# Tuning a nanobody against an mRNA interferase

The starting design is a nanobody (VHH) that sets all three of its CDR loops against an mRNA interferase from the Terrabacteria group. All structures and binding effects described here are computed, not measured.

Target sequence: MNVKRGELYYADLSDGVGSEQSGIRPVIIIQNDYGNRYSTTTIVSPLTSSKKKRMPTHILIHSRDELKGNSIALLEQMRTIDKVRLIKKIGELTPEEMKKINKCIKISLNV

Starting nanobody: QLQLQESGPGLVKPSETLSLTCTVSGGEILGVLISSSWIRQPPGKGLEWIGHILFNGRARYNPSLENRVTISVDTSKNQFSLKLSSVTAADTAVYYCARTEYSFVDDSRIDYRGQGTLVTVSS

Predicted starting complex, target first:
């Protein structure tokens, strides 16, 4: 399965614990496309529809394609997953949205 | 109303394969936000997750069982099945099929579970 940075998928995160985003939910592919092409894993940021305390690592993701309603990407909860957890592509982010994602990643990792 | 019903033999001999089927009525068996699962409860013990199967036909299993377990779906019969090979007395349990329906809009889930069926492994 070849995925591209900026694509949206439903993913099986059903084994999360505590405050980790879990269950079947949308994720954004944030790994670089060299890694996406050659690795069995990728790096994702989960989305939530729940209202959250605002943090500088959160970004609003508007509805599109098969993503119904607005949601929030939680870049502080980025994680590596095996591509087998990816269920179905449901959309993708614009380059402008990915610029905002990049800023949130830098904030989360202090880079 | 969505209902789940387990079926299959209640007695299995050691070393043979335990085979159960879950029939789903009142709803579709597959959907991108649907997880179809098998769980069991050995006598005097808690619930143990066996595994689940998703919309894309991929299954994930409890690591302690993964070498012996297969979960599959038959969409034409609206059924999903469990096969557990090489059973021993330790596999005696009440087996349940289960279903989780996720709703991303309100970040919630609905869980369904069958009534359960006792499977005894007897030498």
């Amino acid at each position: 399965m070849n995925v591209k940075r900026g694509e949206l998928y439903y993913a099986d995160l059903s084994d999360g614990v505590g405050s980790e985003q879990s269950g079947i939910r949308p994720v954004i592919i944030i790994q670089n496309d060299y890694g996406n092409r050659y690795s069995t894993t990728t790096i994702v940021s989960p989305l939530t529809s729940s209202k959250k305390k605002r943090m500088p690592t959160h970004i609003l993701i508007h509805s599109r394609d098969e993503l119904k309603g607005n949601s929030i990407a939680l870049l502080e909860q980025m994680r590596t997953i095996d591509k087998v957890r990816l269920i179905k592509k449901i959309g993708e982010l614009t380059p402008e949205e990915m610029k905002k994602i990049n800023k949130c990643i830098k904030i989360s990792l202090n880079v | 109303q969505l209902q789940l019903q387990e079926s299959g033999p209640g007695l299995v001999k050691p070393s043979e394969t335990l085979s159960l089927t879950c029939t789903v009525s009142g709803g579709e068996i597959l959907g991108v936000l649907i997880s179809s699962s098998w769980i069991r409860q050995p006598p005097g013990k808690g619930l143990e997750w066996i595994g689940h199967i998703l919309f894309n036909g991929r299954a994930r299993y409890n690591p302690s069982l993964e070498n012996r377990v297969t979960i599959s779906v038959d969409t034409s019969k609206n059924q999903f099945s469990l096969k557990l090979s090489s059973v021993t007395a330790a596999d005696t349990a009440v087996y349940y099929c289960a279903r989780t329906e996720y709703s991303f809009v309100d970040d919630s889930r609905i869980d369904y579970r069958g009534q359960g069926t006792l499977v005894t492994v007897s030498s």

Residues are numbered sequentially along each chain, not by an antibody scheme. In CDR1, Val32 and Leu33 rest against target Tyr10. In CDR2, Leu54, Phe55 and Asn56 gather around target Ile87, while His52 and Arg60 make polar contacts with target Asp12. In CDR3, Phe104 lies across the target surface around Pro26, and the loop forms backbone hydrogen bonds with target Ser49.

Each trial makes replacements in the template, meaning the best nanobody so far.

## Trial 1: L54I/Y102F

The predicted effect of L54I/Y102F on binding is strongly unfavorable. In the template, Leu54 touches target Asp12 and Ile87, and Tyr102 covers target Gly23 and Ile24. The replacements only move a branch point and remove a hydroxyl, yet the variant cannot be placed reliably, so no new contacts explain the loss.

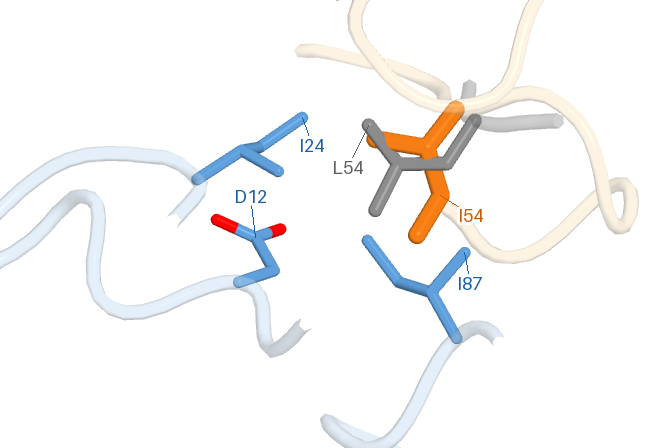
L54I beside target Asp12, Ile24 and Ile87, with the old side chain gray, the new one orange and target residues blue. Only one of the repeated predictions is pictured each time, with dashes for its possible hydrogen bonds; a bond that most other predictions lack is treated as absent in the text.

## Trial 2: V32D/R60Y

Carrying V32D/R60Y, the nanobody is predicted to bind far more weakly than the template. Val32 normally lies against target Tyr10 and Lys88, while Arg60 forms salt bridges with target Asp12 and Asp15. Putting a charge into a packing contact may be costly, but the pose is uncertain and either replacement could be responsible.

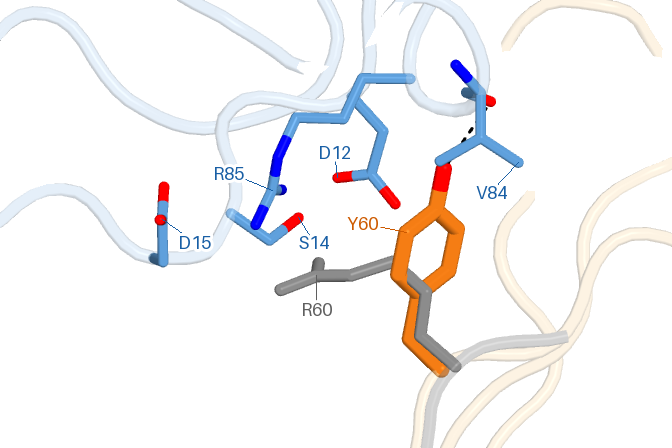
R60Y with target Asp12, Ser14, Asp15, Val84 and Arg85.

## Trial 3: L33G/R60W

Against the target, the modelled L33G/R60W variant performs far worse than the template. Glycine removes the side chain that meets target Tyr10 and Ile24, and tryptophan puts a bulky neutral ring in place of arginine. No dependable complex emerges to show which matters more.

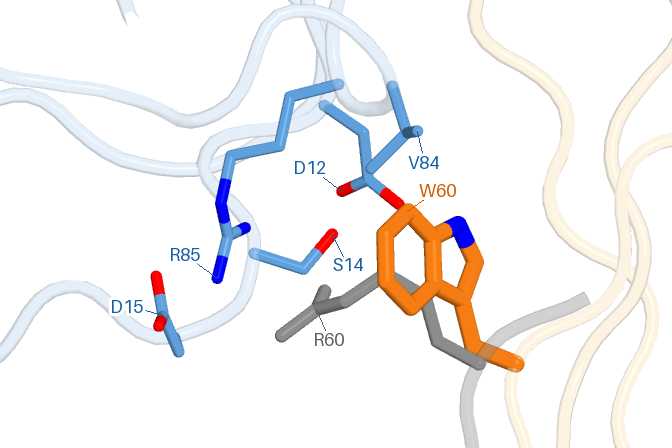
R60W near target Asp12, Asp15 and Arg85.

## Trial 4: F104V/V105L

Computation places F104V/V105L about level with the template, which is retained. Phe104 touches a broad target patch including Arg25, Pro26 and Leu67, whereas valine packs only against Tyr10 and Pro26. Leu105 reaches target Lys68, and both positions keep their backbone bonds to Ser49. Elsewhere, Asp107 gains a hydrogen bond to target Thr48 and Leu33 loses touch with target Ile24. The large ring seems dispensable, or its loss is offset.

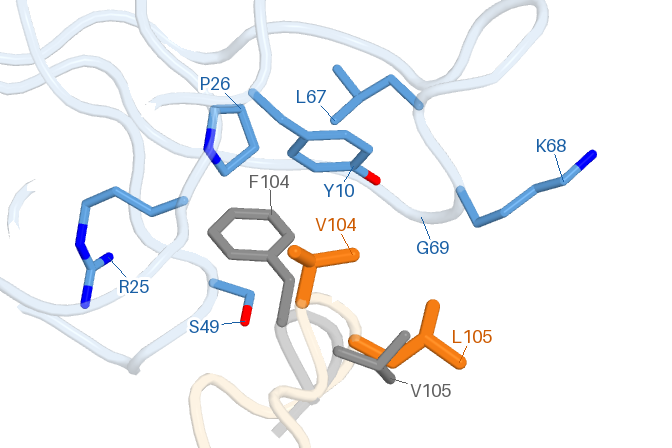
F104V/V105L with target Tyr10, Pro26, Ser49 and Lys68.

## Trial 5: V32Y/L54K

The binder bearing V32Y/L54K falls far short of the template in the prediction. Tyrosine may crowd target Tyr10 and Lys88, and lysine brings a charge near nonpolar Ile87, albeit with Asp12 close by. Without a trustworthy pose, these remain conjectures.

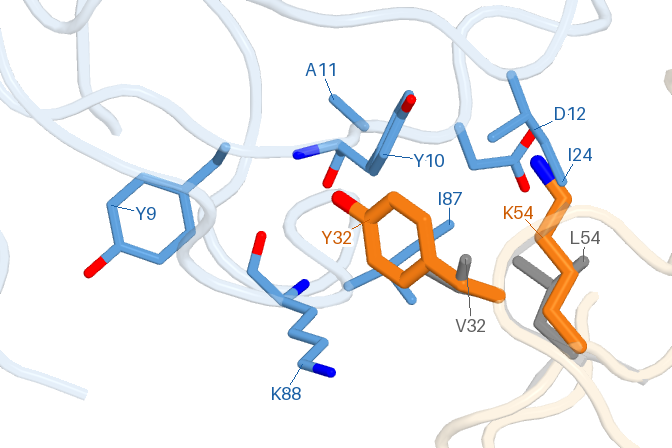
V32Y/L54K laid onto the template's pose, near target Tyr10, Asp12, Ile87 and Lys88.

## Trial 6: L33I/R60Y

L33I/R60Y has a strongly unfavorable computed effect on binding. Isoleucine reshapes the side chain facing target Tyr10 and Ile24, and tyrosine cannot reproduce arginine's salt bridges. As with the earlier R60Y variant, placement is unreliable, but neither trial isolates the tyrosine.

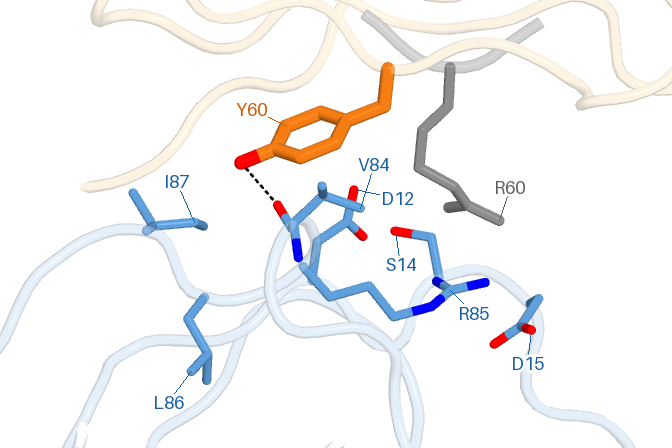
R60Y among target Asp12, Ser14, Asp15, Val84 and Arg85.

## Trial 7: R58N/F104T

With R58N/F104T, the predicted interaction is stronger than the template's, and this variant becomes the template. Arg58 leans on target Val84, whereas asparagine hydrogen-bonds to that residue's backbone. Thr104 gives up most of the ring's packing but keeps target Pro26 and the backbone bond to Ser49, and Asp107 again gains a bond to target Thr48. Well-placed polar contacts may outweigh bulk here, though neither replacement can be credited alone.

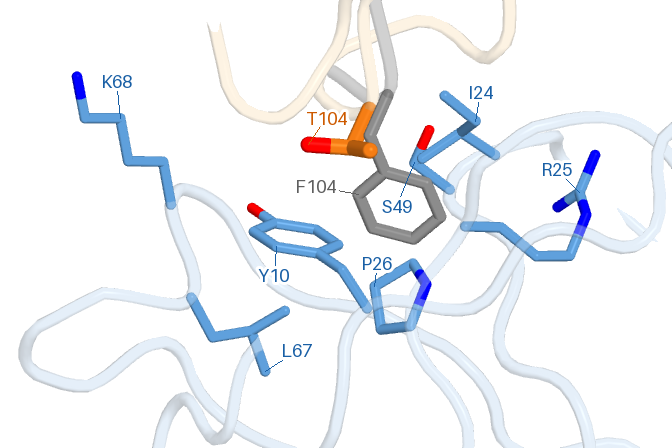
F104T with target Arg25, Pro26, Ser49 and Leu67.

## Trial 8: L33R/I34P/N56S/D107R

The L33R/I34P/N56S/D107R variant is predicted to perform far worse than the new template. Asp107 forms a salt bridge with target Arg25 and hydrogen bonds with Thr48 and Ser50, so reversing its charge plausibly causes repulsion. CDR1 also takes on a charge and a restrictive proline, and serine shortens the side chain bonded to target Leu86. No clear pose separates these effects.

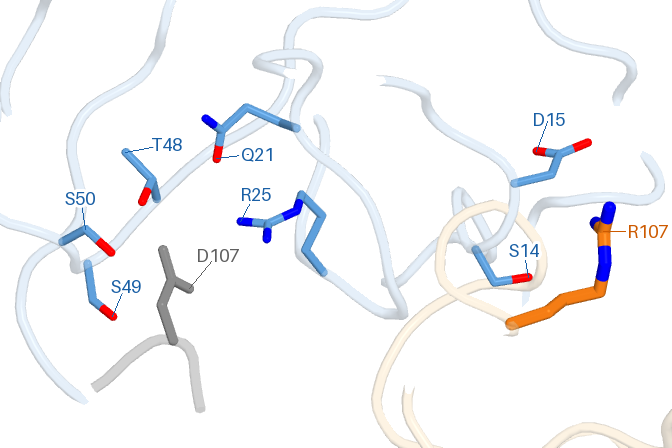
D107R overlaid on the template's pose, with target Arg25, Thr48, Ser49 and Ser50.

## Trial 9: F55W/N56Y/D106G/D107E

Modelling puts F55W/N56Y/D106G/D107E far below the template, with its placement unresolved. Larger side chains at 55 and 56 may not fit around target Ile87. Glycine could loosen CDR3 where Asp106 grazes target Ser49, and glutamate, although still negative, may overreach the hydrogen bonds of Asp107.

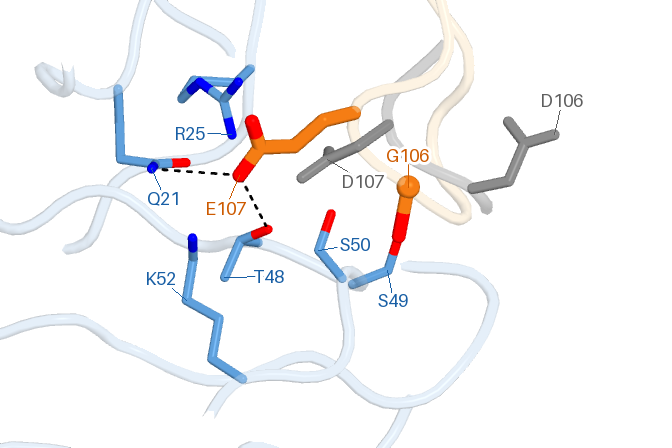
D106G/D107E near target Arg25, Thr48, Ser49 and Ser50.

## Trial 10: I34V/Y102F/T104P/D106T

The nanobody bearing I34V/Y102F/T104P/D106T is expected to bind much less well than the template. Ile34 and Asp106 only brush the target, while Tyr102 and Thr104 pack against it. Proline restricts the backbone and lacks an amide hydrogen, which could upset the pairing with target Ser49, but the modelled complex is too uncertain to confirm this.

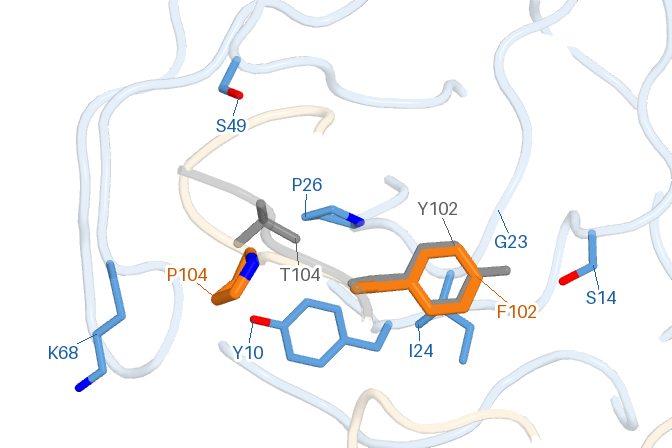
Y102F/T104P with target Gly23, Ile24, Pro26 and Ser49.

## Trial 11: R60T/Y102L/T104W/V105H

The computed effect of R60T/Y102L/T104W/V105H is strongly unfavorable, and no credible pose results. The variant drops Arg60's charge and the ring over target Gly23 and Ile24. It also enlarges neighboring side chains in the stretch bonded to target Ser49. Since position 104 earlier accommodates phenylalanine, an aromatic ring there is not explanation enough.

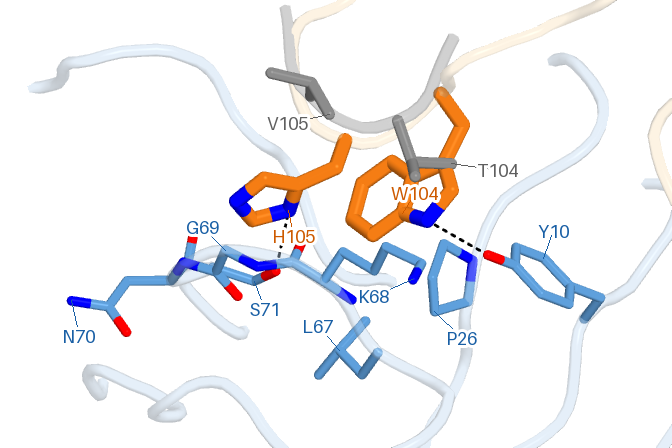
T104W/V105H near target Tyr10, Pro26, Leu67 and Lys68.

## Trial 12: L54H/Y102F

Carrying L54H/Y102F, the binder forms a weaker predicted interaction than the template. His54 keeps leucine's contacts with target Asp12 and Ile87, adds a hydrogen bond to Asp12 and reaches Ile24. Phe102 covers target Gly23 and Ile24 as tyrosine does. These contacts do not explain the decline, and an added hydrogen bond evidently guarantees nothing.

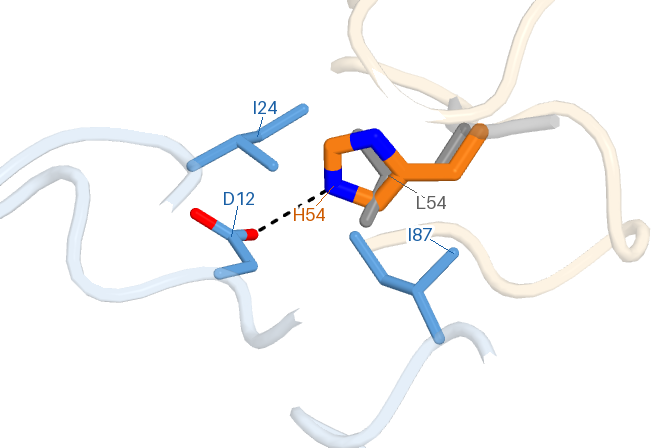
L54H with target Asp12, Ile24 and Ile87.

## Trial 13: V32L/N56W

Against the target, V32L/N56W fares far worse than the template in the model. Both side chains grow, one beside target Tyr10 and Lys88, the other where Asn56 bonds to the backbone of target Leu86. Crowding is a plausible cause, although the new arrangement cannot be established.

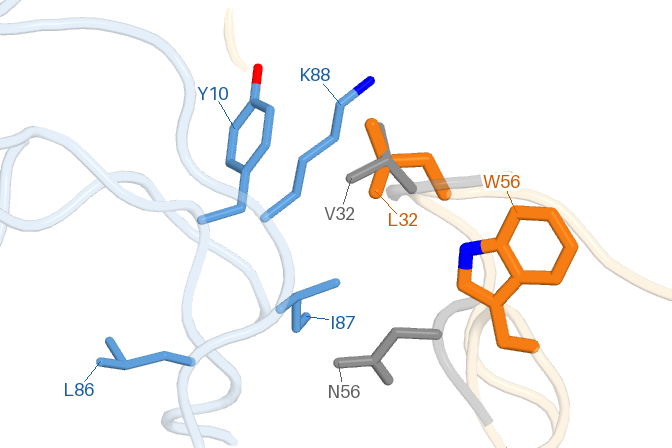
V32L/N56W beside target Tyr10, Leu86, Ile87 and Lys88.

## Trial 14: N56M/R60N

The calculation places N56M/R60N below the template. Met56 loses the hydrogen bond to target Leu86 and only grazes Ile87. Asn60 hydrogen-bonds to target Asp12 but gives up arginine's salt bridges and its bond to Ser14. Losses at either position could account for the decline.

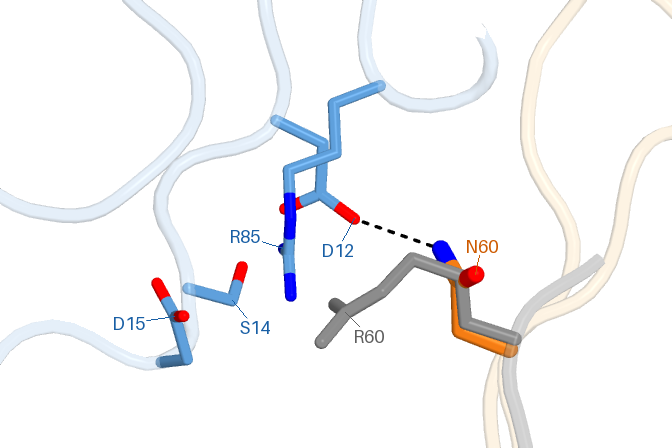
R60N with target Asp12, Ser14, Asp15 and Arg85.

## Trial 15: R60F/S103N

The binder bearing R60F/S103N outperforms the template in the prediction and takes its place. Arg60 pairs with the target's aspartates but also sits near the like charge of target Arg85. Phe60 instead packs against Val84 and Arg85, perhaps exchanging repulsion for useful surface contact.

Position 103 makes no lasting target contact before or after, though it could influence loop shape. Meanwhile, Thr104 gains a hydrogen bond to target Tyr10, Val105 meets target Lys68, and Asn56 loses its packing against target Ile87. The earlier tyrosine and tryptophan variants at 60 carry other replacements, so they do not show that only phenylalanine fits.

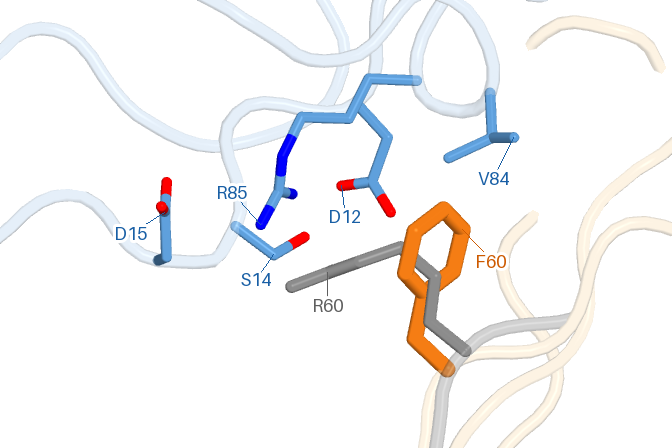
R60F with target Asp12, Asp15, Val84 and Arg85.

## Trial 16: I34V/S35Q/L54N/V105L

The predicted effect of I34V/S35Q/L54N/V105L is favorable, and the replacements are kept. Ser35 scarcely reaches target Ile24, but the longer Gln35 packs against it and hydrogen-bonds to Asp12 and Ser14. Asn54 preserves leucine's packing partners and also bonds to Asp12. These amides may satisfy polar target groups that Arg60 no longer serves, though their separate contributions are unknown.

Val34 remains marginal, Leu105 keeps valine's contacts with target Ser49 and Lys68, and Thr104 loses its contacts with target Tyr10.

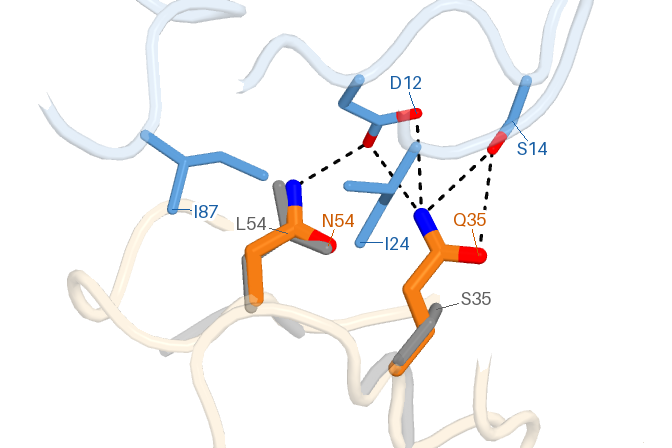
S35Q/L54N with target Asp12, Ser14, Ile24 and Ile87.

## The resulting design

The best design carries I34V/S35Q/L54N/R58N/R60F/S103N/F104T/V105L. It is predicted to bind far better than the start, with a confidently modelled interface.

Final nanobody: QLQLQESGPGLVKPSETLSLTCTVSGGEILGVLVQSSWIRQPPGKGLEWIGHINFNGNAFYNPSLENRVTISVDTSKNQFSLKLSSVTAADTAVYYCARTEYNTLDDSRIDYRGQGTLVTVSS

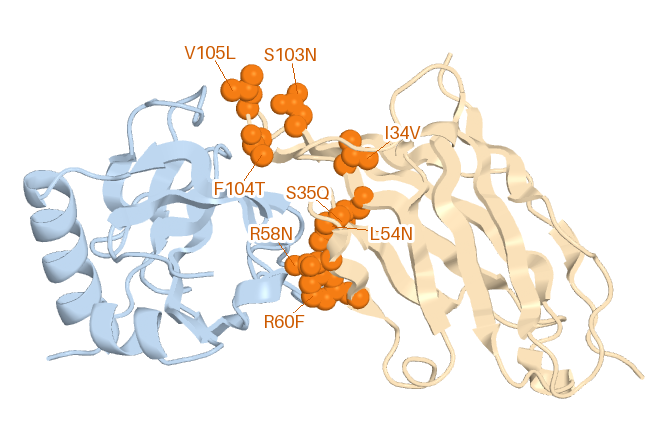
The whole final complex, with the target pale blue, the nanobody pale orange and side chains that differ from the start as orange spheres.

## What this target wants from a binder

Around target Asp12 and Ser14, the predictions favor neutral hydrogen-bonding side chains, supplied by Gln35, His52 and Asn54. They also favor small amides at 56 and 58, facing the target backbone at Leu86 and Val84. Nonpolar and aromatic residues frame these bonds: Val32 and Leu33 on target Tyr10, Phe55 on Ile87, Phe60 on Val84 and Arg85, and Tyr102 on Gly23 and Ile24.

In CDR3, the favored arrangement keeps residues 104 to 107 bonded through their backbone to target Ser49, with Asp107 engaging target Arg25, Thr48 and Ser50. Threonine suffices at 104, and leucine at 105 reaches target Lys68.

The predictions disfavor variants with charges at 32 or 33, bulky residues at 56, phenylalanine or leucine at 102, proline at 104, or a replacement for Asp107. Each of these appears only alongside other replacements, so they are cautions rather than isolated causes.